Fitting a nanobody to the helical face of a leech RRM domain

How does a binder grip a surface where oily and charged side chains sit side by side? This site, on an RRM domain-containing protein from the leech Helobdella robusta, mixes leucines with lysines, a glutamate, a histidine and a glutamine. Covering the leucines is attractive, but any polar group buried along the way needs a partner to replace the water it loses.

The target sequence: EVDGRSIWVGNVDYGATLKGMNKHFEQCGLIKSTKILRDKYSGKPKGFAYIEFLDVVSIKLALKLNESLFCGRQIKVTAKRTNIHGLSTTDRKPRGRGIRSRG

The starting binder, a 123-residue nanobody: QVQLQESGGGLVQAGGSLRLTCALSERIRNIQNLGWFRQPPGKEREFVASLNVILELTHYTDSVKGRFTISRDNAENTLYLQMNSLKTEDTAVYYCAASRSAGPLTPERADYWGQGTQVTVSS

Numbering runs sequentially along each chain, without an antibody scheme. All structures and outcomes here come from computational prediction, and none is confirmed by experiment. Each step mutates the reference, meaning the best design so far, and is compared with it.

Step 1. Pro104 to Arg changes a binder residue in CDR3 that rests against the target's Glu26 and Gln27. The design ranks better and becomes the reference. Arg104 hydrogen bonds to Glu26 through its backbone, plausibly helped by the amide hydrogen that proline lacks. Elsewhere, the binder's Asn33 and the backbone of Ala102 gain hydrogen bonds to Gln27, Asn52 loses its own, and Leu57 settles against the target's Leu61.

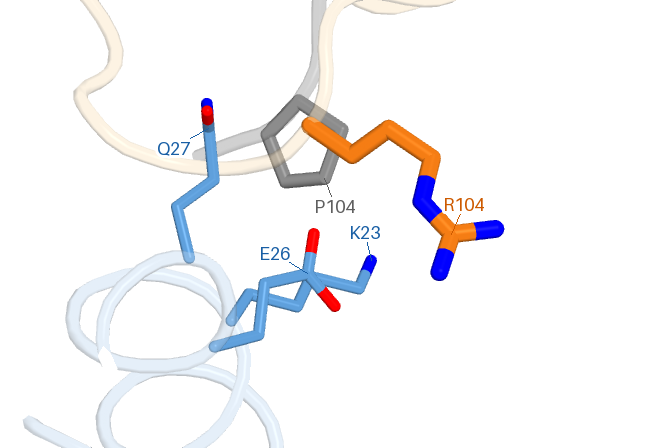
Pro104 to Arg, with the old side chain in gray, the new one in orange and the target's Lys23, Glu26 and Gln27 in blue. Dashes in these pictures mark polar contacts in a single prediction; a bond that most other predictions lack is treated as absent in the text.

Step 2. Two CDR2 mutations come together, Leu55 to Tyr and His59 to Gln. Leu55 nestles among the target's Gln27, Cys28, Leu61 and Leu65, while His59 hydrogen bonds to Gln27. The pair scores far below the reference, with no reliable binding pose. Tyrosine may be too bulky here, but the two effects cannot be separated.

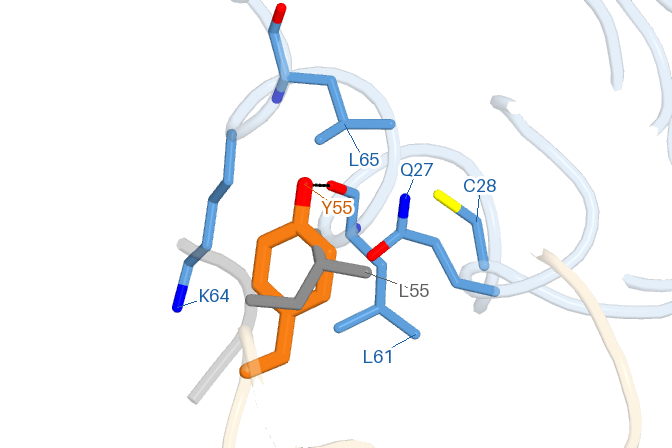
Leu55 to Tyr near the target's Gln27, Cys28, Leu61, Lys64 and Leu65.

Step 3. Leu55 to Val alters only the residue in that largely hydrophobic patch. Predicted binding is far weaker, and the complex cannot be modelled with confidence. Valine is still oily, but it is shorter and branches next to the backbone, so it probably cannot fill the same space.

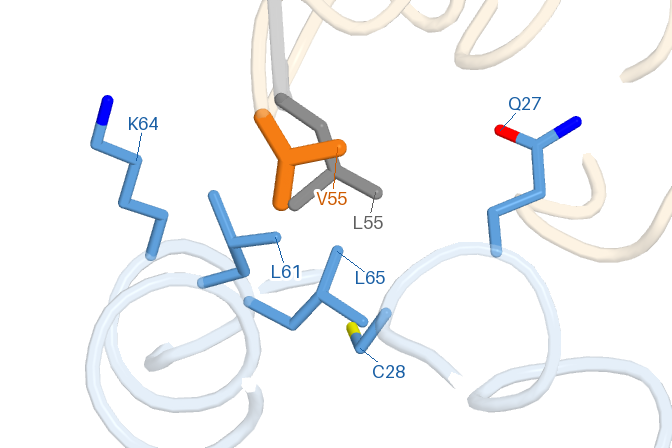
Leu55 to Val, shown with the target's Gln27, Cys28, Leu61, Lys64 and Leu65.

Step 4. Leu57 to Gln replaces another CDR2 leucine, which lies against the target's Gln27 and Leu61. The variant ranks far worse and has no trustworthy pose. A polar amide may be a poor cover for Leu61.

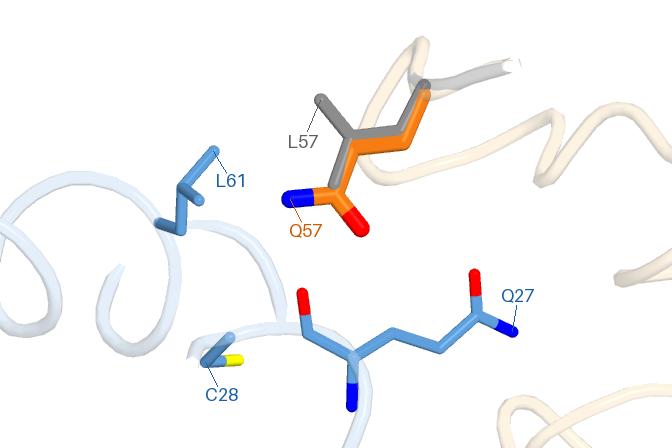
Leu57 to Gln, laid onto the earlier design's pose, with the target's Gln27, Cys28 and Leu61.

Step 5. Ile54 to Phe enlarges a CDR2 side chain that contacts the target's Lys64 and Leu65. Predicted affinity is about the same, so the reference stays. The ring keeps both contacts and also reaches Glu67 and Ser68. There seems to be room here, but touching more polar surface brings no evident reward.

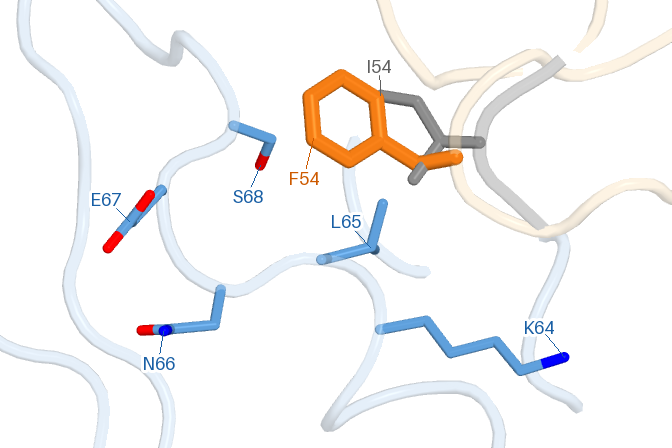
Ile54 to Phe beside the target's Lys64, Leu65, Asn66, Glu67 and Ser68.

Step 6. Ala102 to Arg changes a CDR3 residue that touches the target's His24 and hydrogen bonds to Gln27 through its backbone. The modelled interaction gets much weaker, leaving no dependable pose. A long, positive side chain may be hard to accommodate near His24 and Lys23.

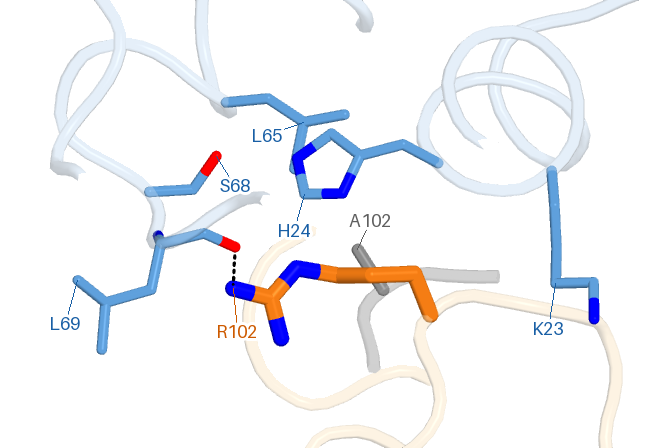
Ala102 to Arg among the target's Lys23, His24, Leu65, Ser68 and Leu69.

Step 7. Ala102 to Ile puts an uncharged, branched side chain at the same spot against His24. It scores far below the reference, and its placement on the target is uncertain. Charge cannot explain this one. Branching so near the backbone might crowd the loop where it bonds to Gln27.

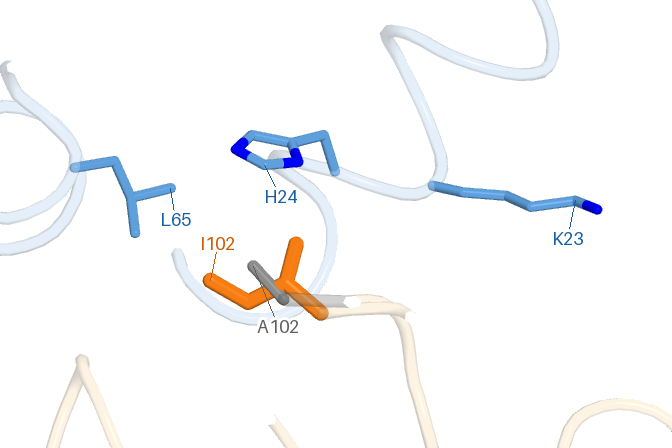
Ala102 to Ile with the target's Lys23, His24 and Leu65.

Step 8. Gln32 to Arg alters a CDR1 residue that hydrogen bonds to the backbone of the target's Leu69. Predicted affinity decreases sharply, and no convincing pose emerges. Arginine can donate hydrogen bonds too, but its extra length and charge may not suit this one.

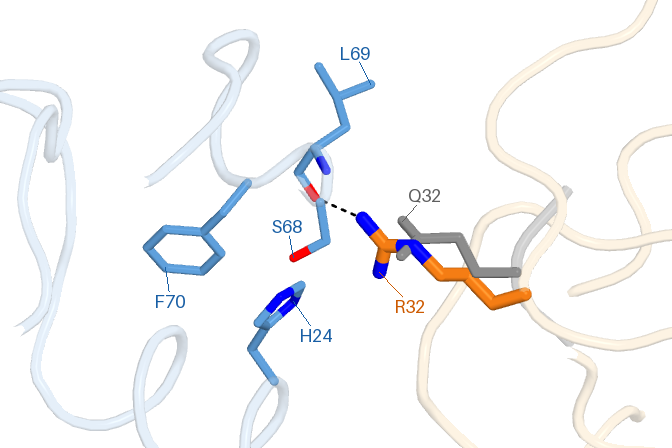
Gln32 to Arg near the target's His24, Ser68, Leu69 and Phe70.

Step 9. Ala102 to Leu again replaces the methyl group beside the target's His24. The design ranks worse and is set aside. Leu102 keeps the His24 contact and the backbone bond to Gln27 and also reaches Leu65, while the binder's Gly103 gains a backbone-to-backbone hydrogen bond with Lys23. Leucine branches farther out than isoleucine, which may be why it is less disruptive, but the added contacts do not explain the decline.

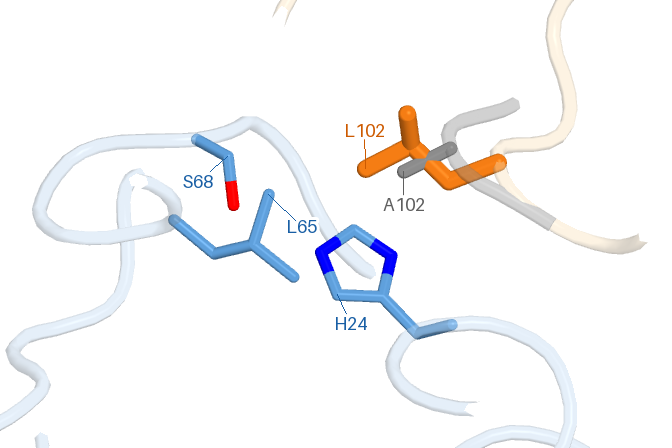
Ala102 to Leu alongside the target's His24, Leu65 and Ser68.

Step 10. Arg109 to Met removes a CDR3 charge with mixed surroundings: the arginine forms a salt bridge with the target's Glu26 but also lies against the like-charged Lys23. Predicted binding is essentially unchanged, and Arg109 stays. Methionine keeps only the contact with Lys23, so losing an attraction and a repulsion together may roughly cancel out.

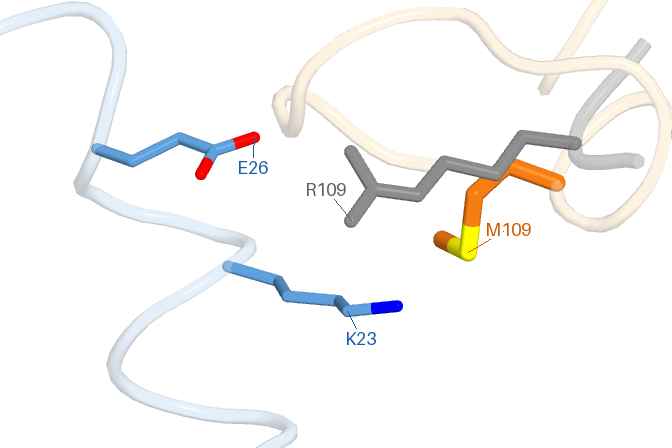
Arg109 to Met next to the target's Lys23 and Glu26.

Step 11. Gly103 to Ala and Arg109 to Glu arrive together in CDR3. The glycine backbone hydrogen bonds to the target's Gln27, and the arginine sits by Lys23 and Glu26. Predicted affinity increases, and both mutations enter the reference. Ala103 now leans on Lys23, which Glu109 only grazes. The binder's Arg104 gains a salt bridge to Glu26, Asn52 regains its bond to Gln27, and Gln32 presses against Leu69. The Asn33 bond is lost, and Leu57 and Ala102 loosen from Leu61 and His24. Better charge pairing and the added methyl group are both plausible causes, and neither is tested alone.

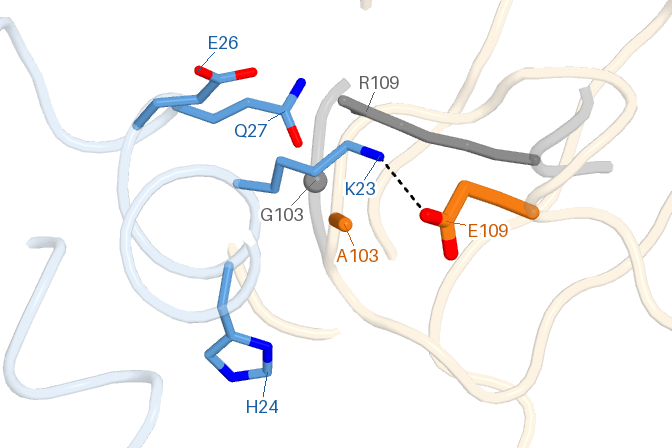
Gly103 to Ala and Arg109 to Glu, with the target's Lys23, His24, Glu26 and Gln27.

Step 12. Ala102 to Gln changes a residue that now only brushes the target's His24, Gln27 and Leu65. This design scores above the reference and replaces it. Gln102 fits against His24 and Leu65, and its backbone hydrogen bonds to Gln27. The binder's Asn33 recovers its bond to Gln27, Asn52 moves snugly against that residue and Leu55 meets Lys64, while Gln32 eases off Leu69. Leucine made the same contacts at 102, so a slim, neutral, polar side chain may suit the spot better. The loop has changed since step 9, however, which clouds the comparison.

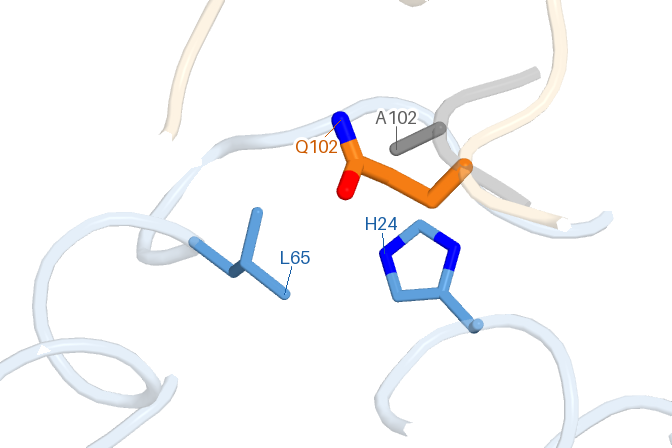
Ala102 to Gln by the target's His24 and Leu65.

Step 13. Leu55 to Thr puts a small polar residue where leucine touches the target's Gln27, Cys28, Leu61, Lys64 and Leu65. Predicted binding is much weaker. Thr55 retains only Leu65. The binder's Ile54 picks up Ser68, but Asn33 loses its bond to Gln27, Asn52 its close fit there, and Arg104 its backbone bond to Glu26. As with valine, a short side chain seems to leave the patch unfilled, and the effects spread to the other loops.

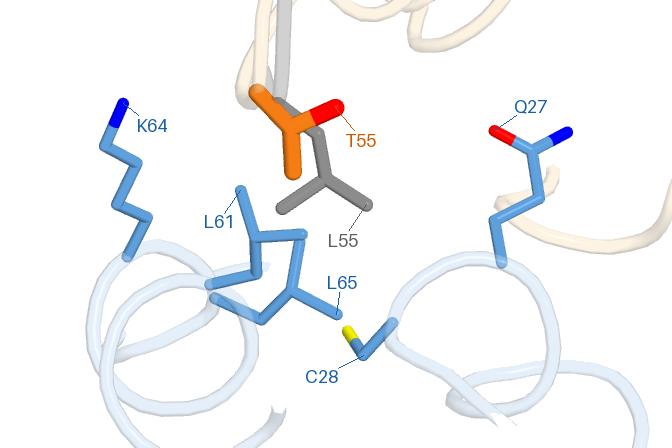
Leu55 to Thr amid the target's Gln27, Cys28, Leu61, Lys64 and Leu65.

Step 14. Gln32 to Tyr swaps the amide that bonds to the backbone of the target's Leu69 for an aromatic side chain. The modelled interaction gets weaker. Tyr32 still makes that hydrogen bond and also lies against Leu69, so the contacts offer no explanation. Together with step 8, the result suggests that larger side chains fit less comfortably here.

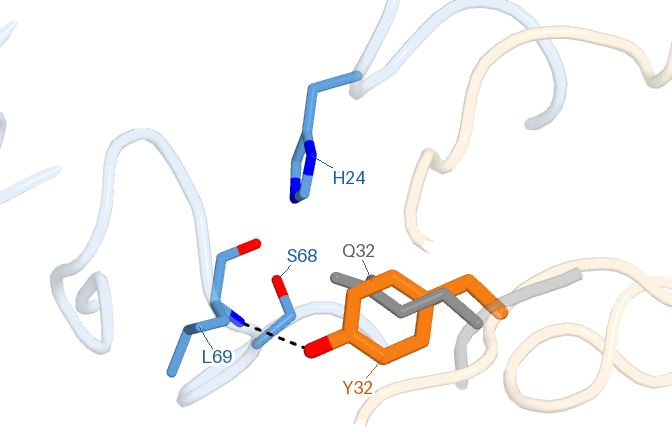
Gln32 to Tyr with the target's His24, Ser68 and Leu69.

Step 15. Leu57 to Pro changes a residue now only lightly in touch with the target's Gln27 and Leu61. The variant ranks far worse. Pro57 just skims Gln27, and the binder's Asn52 loses both its hydrogen bond and its close contact with that residue, while His59 gains a bond to it. Proline may distort CDR2. Since glutamine also fares badly, leucine may support the loop more than its light contacts suggest.

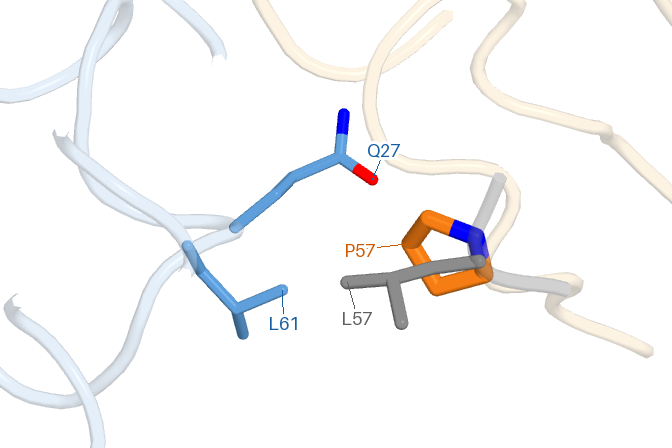
Leu57 to Pro near the target's Gln27 and Leu61.

Step 16. Leu55 to Lys replaces the leucine among the target's Gln27, Cys28, Leu61, Lys64 and Leu65 with a long, charged side chain. Predicted affinity decreases steeply, and no credible pose is found. Lysine has the reach, but it would probably bury a positive charge in an oily patch next to Lys64.

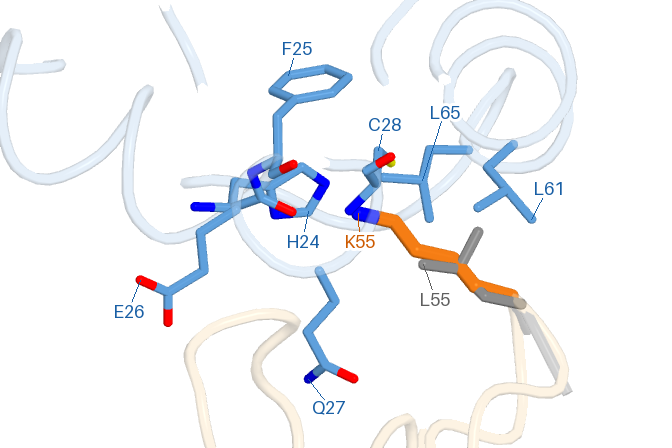
Leu55 to Lys, laid onto the earlier design's pose, with the target's His24, Phe25, Glu26, Gln27, Cys28, Leu61 and Leu65.

The best design overall comes from step 12. It carries Ala102 to Gln, Gly103 to Ala, Pro104 to Arg and Arg109 to Glu, all in CDR3. It ranks far better than the start, and its interface is predicted with confidence.

The final sequence: QVQLQESGGGLVQAGGSLRLTCALSERIRNIQNLGWFRQPPGKEREFVASLNVILELTHYTDSVKGRFTISRDNAENTLYLQMNSLKTEDTAVYYCAASRSQARLTPEEADYWGQGTQVTVSS

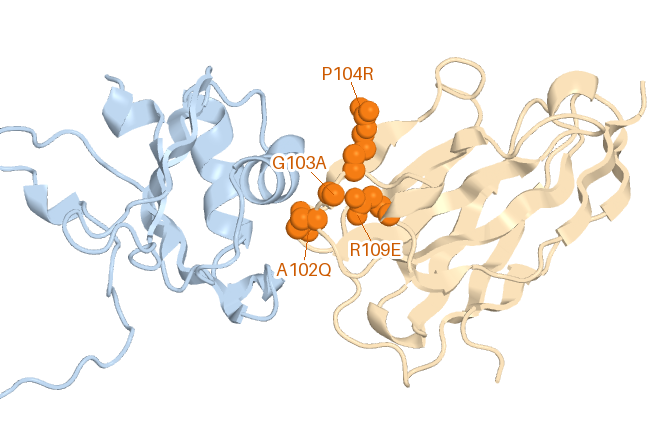
The whole final complex, with the target in pale blue, the binder in pale orange and the side chains that differ from the start as orange spheres.

So what does this target want from a binder? The predictions favor leucine at binder position 55, filling the patch around the target's Cys28, Leu61 and Leu65, and keeping leucine at 57. Position 54 accepts either isoleucine or phenylalanine against Lys64 and Leu65. The target's Gln27 is a hub for hydrogen bonds, served by the binder's Asn33, Asn52 and the backbone at 102. At the target's Leu69, the binder's Asn30 rests on the residue and Gln32 bonds to its backbone.

In CDR3, the predictions favor glutamine at 102 against His24 and Leu65, and arginine over proline at 104, with its backbone bonded to Glu26. Alanine at 103 and glutamate at 109 are favored as a pair, and in the final model both engage Lys23, the glutamate through a salt bridge. They disfavor short or charged side chains at 55, glutamine or proline at 57, larger residues at 32, and arginine or branched hydrophobic residues at 102. Extra contacts alone are a poor guide, since several variants gain them without ranking any better.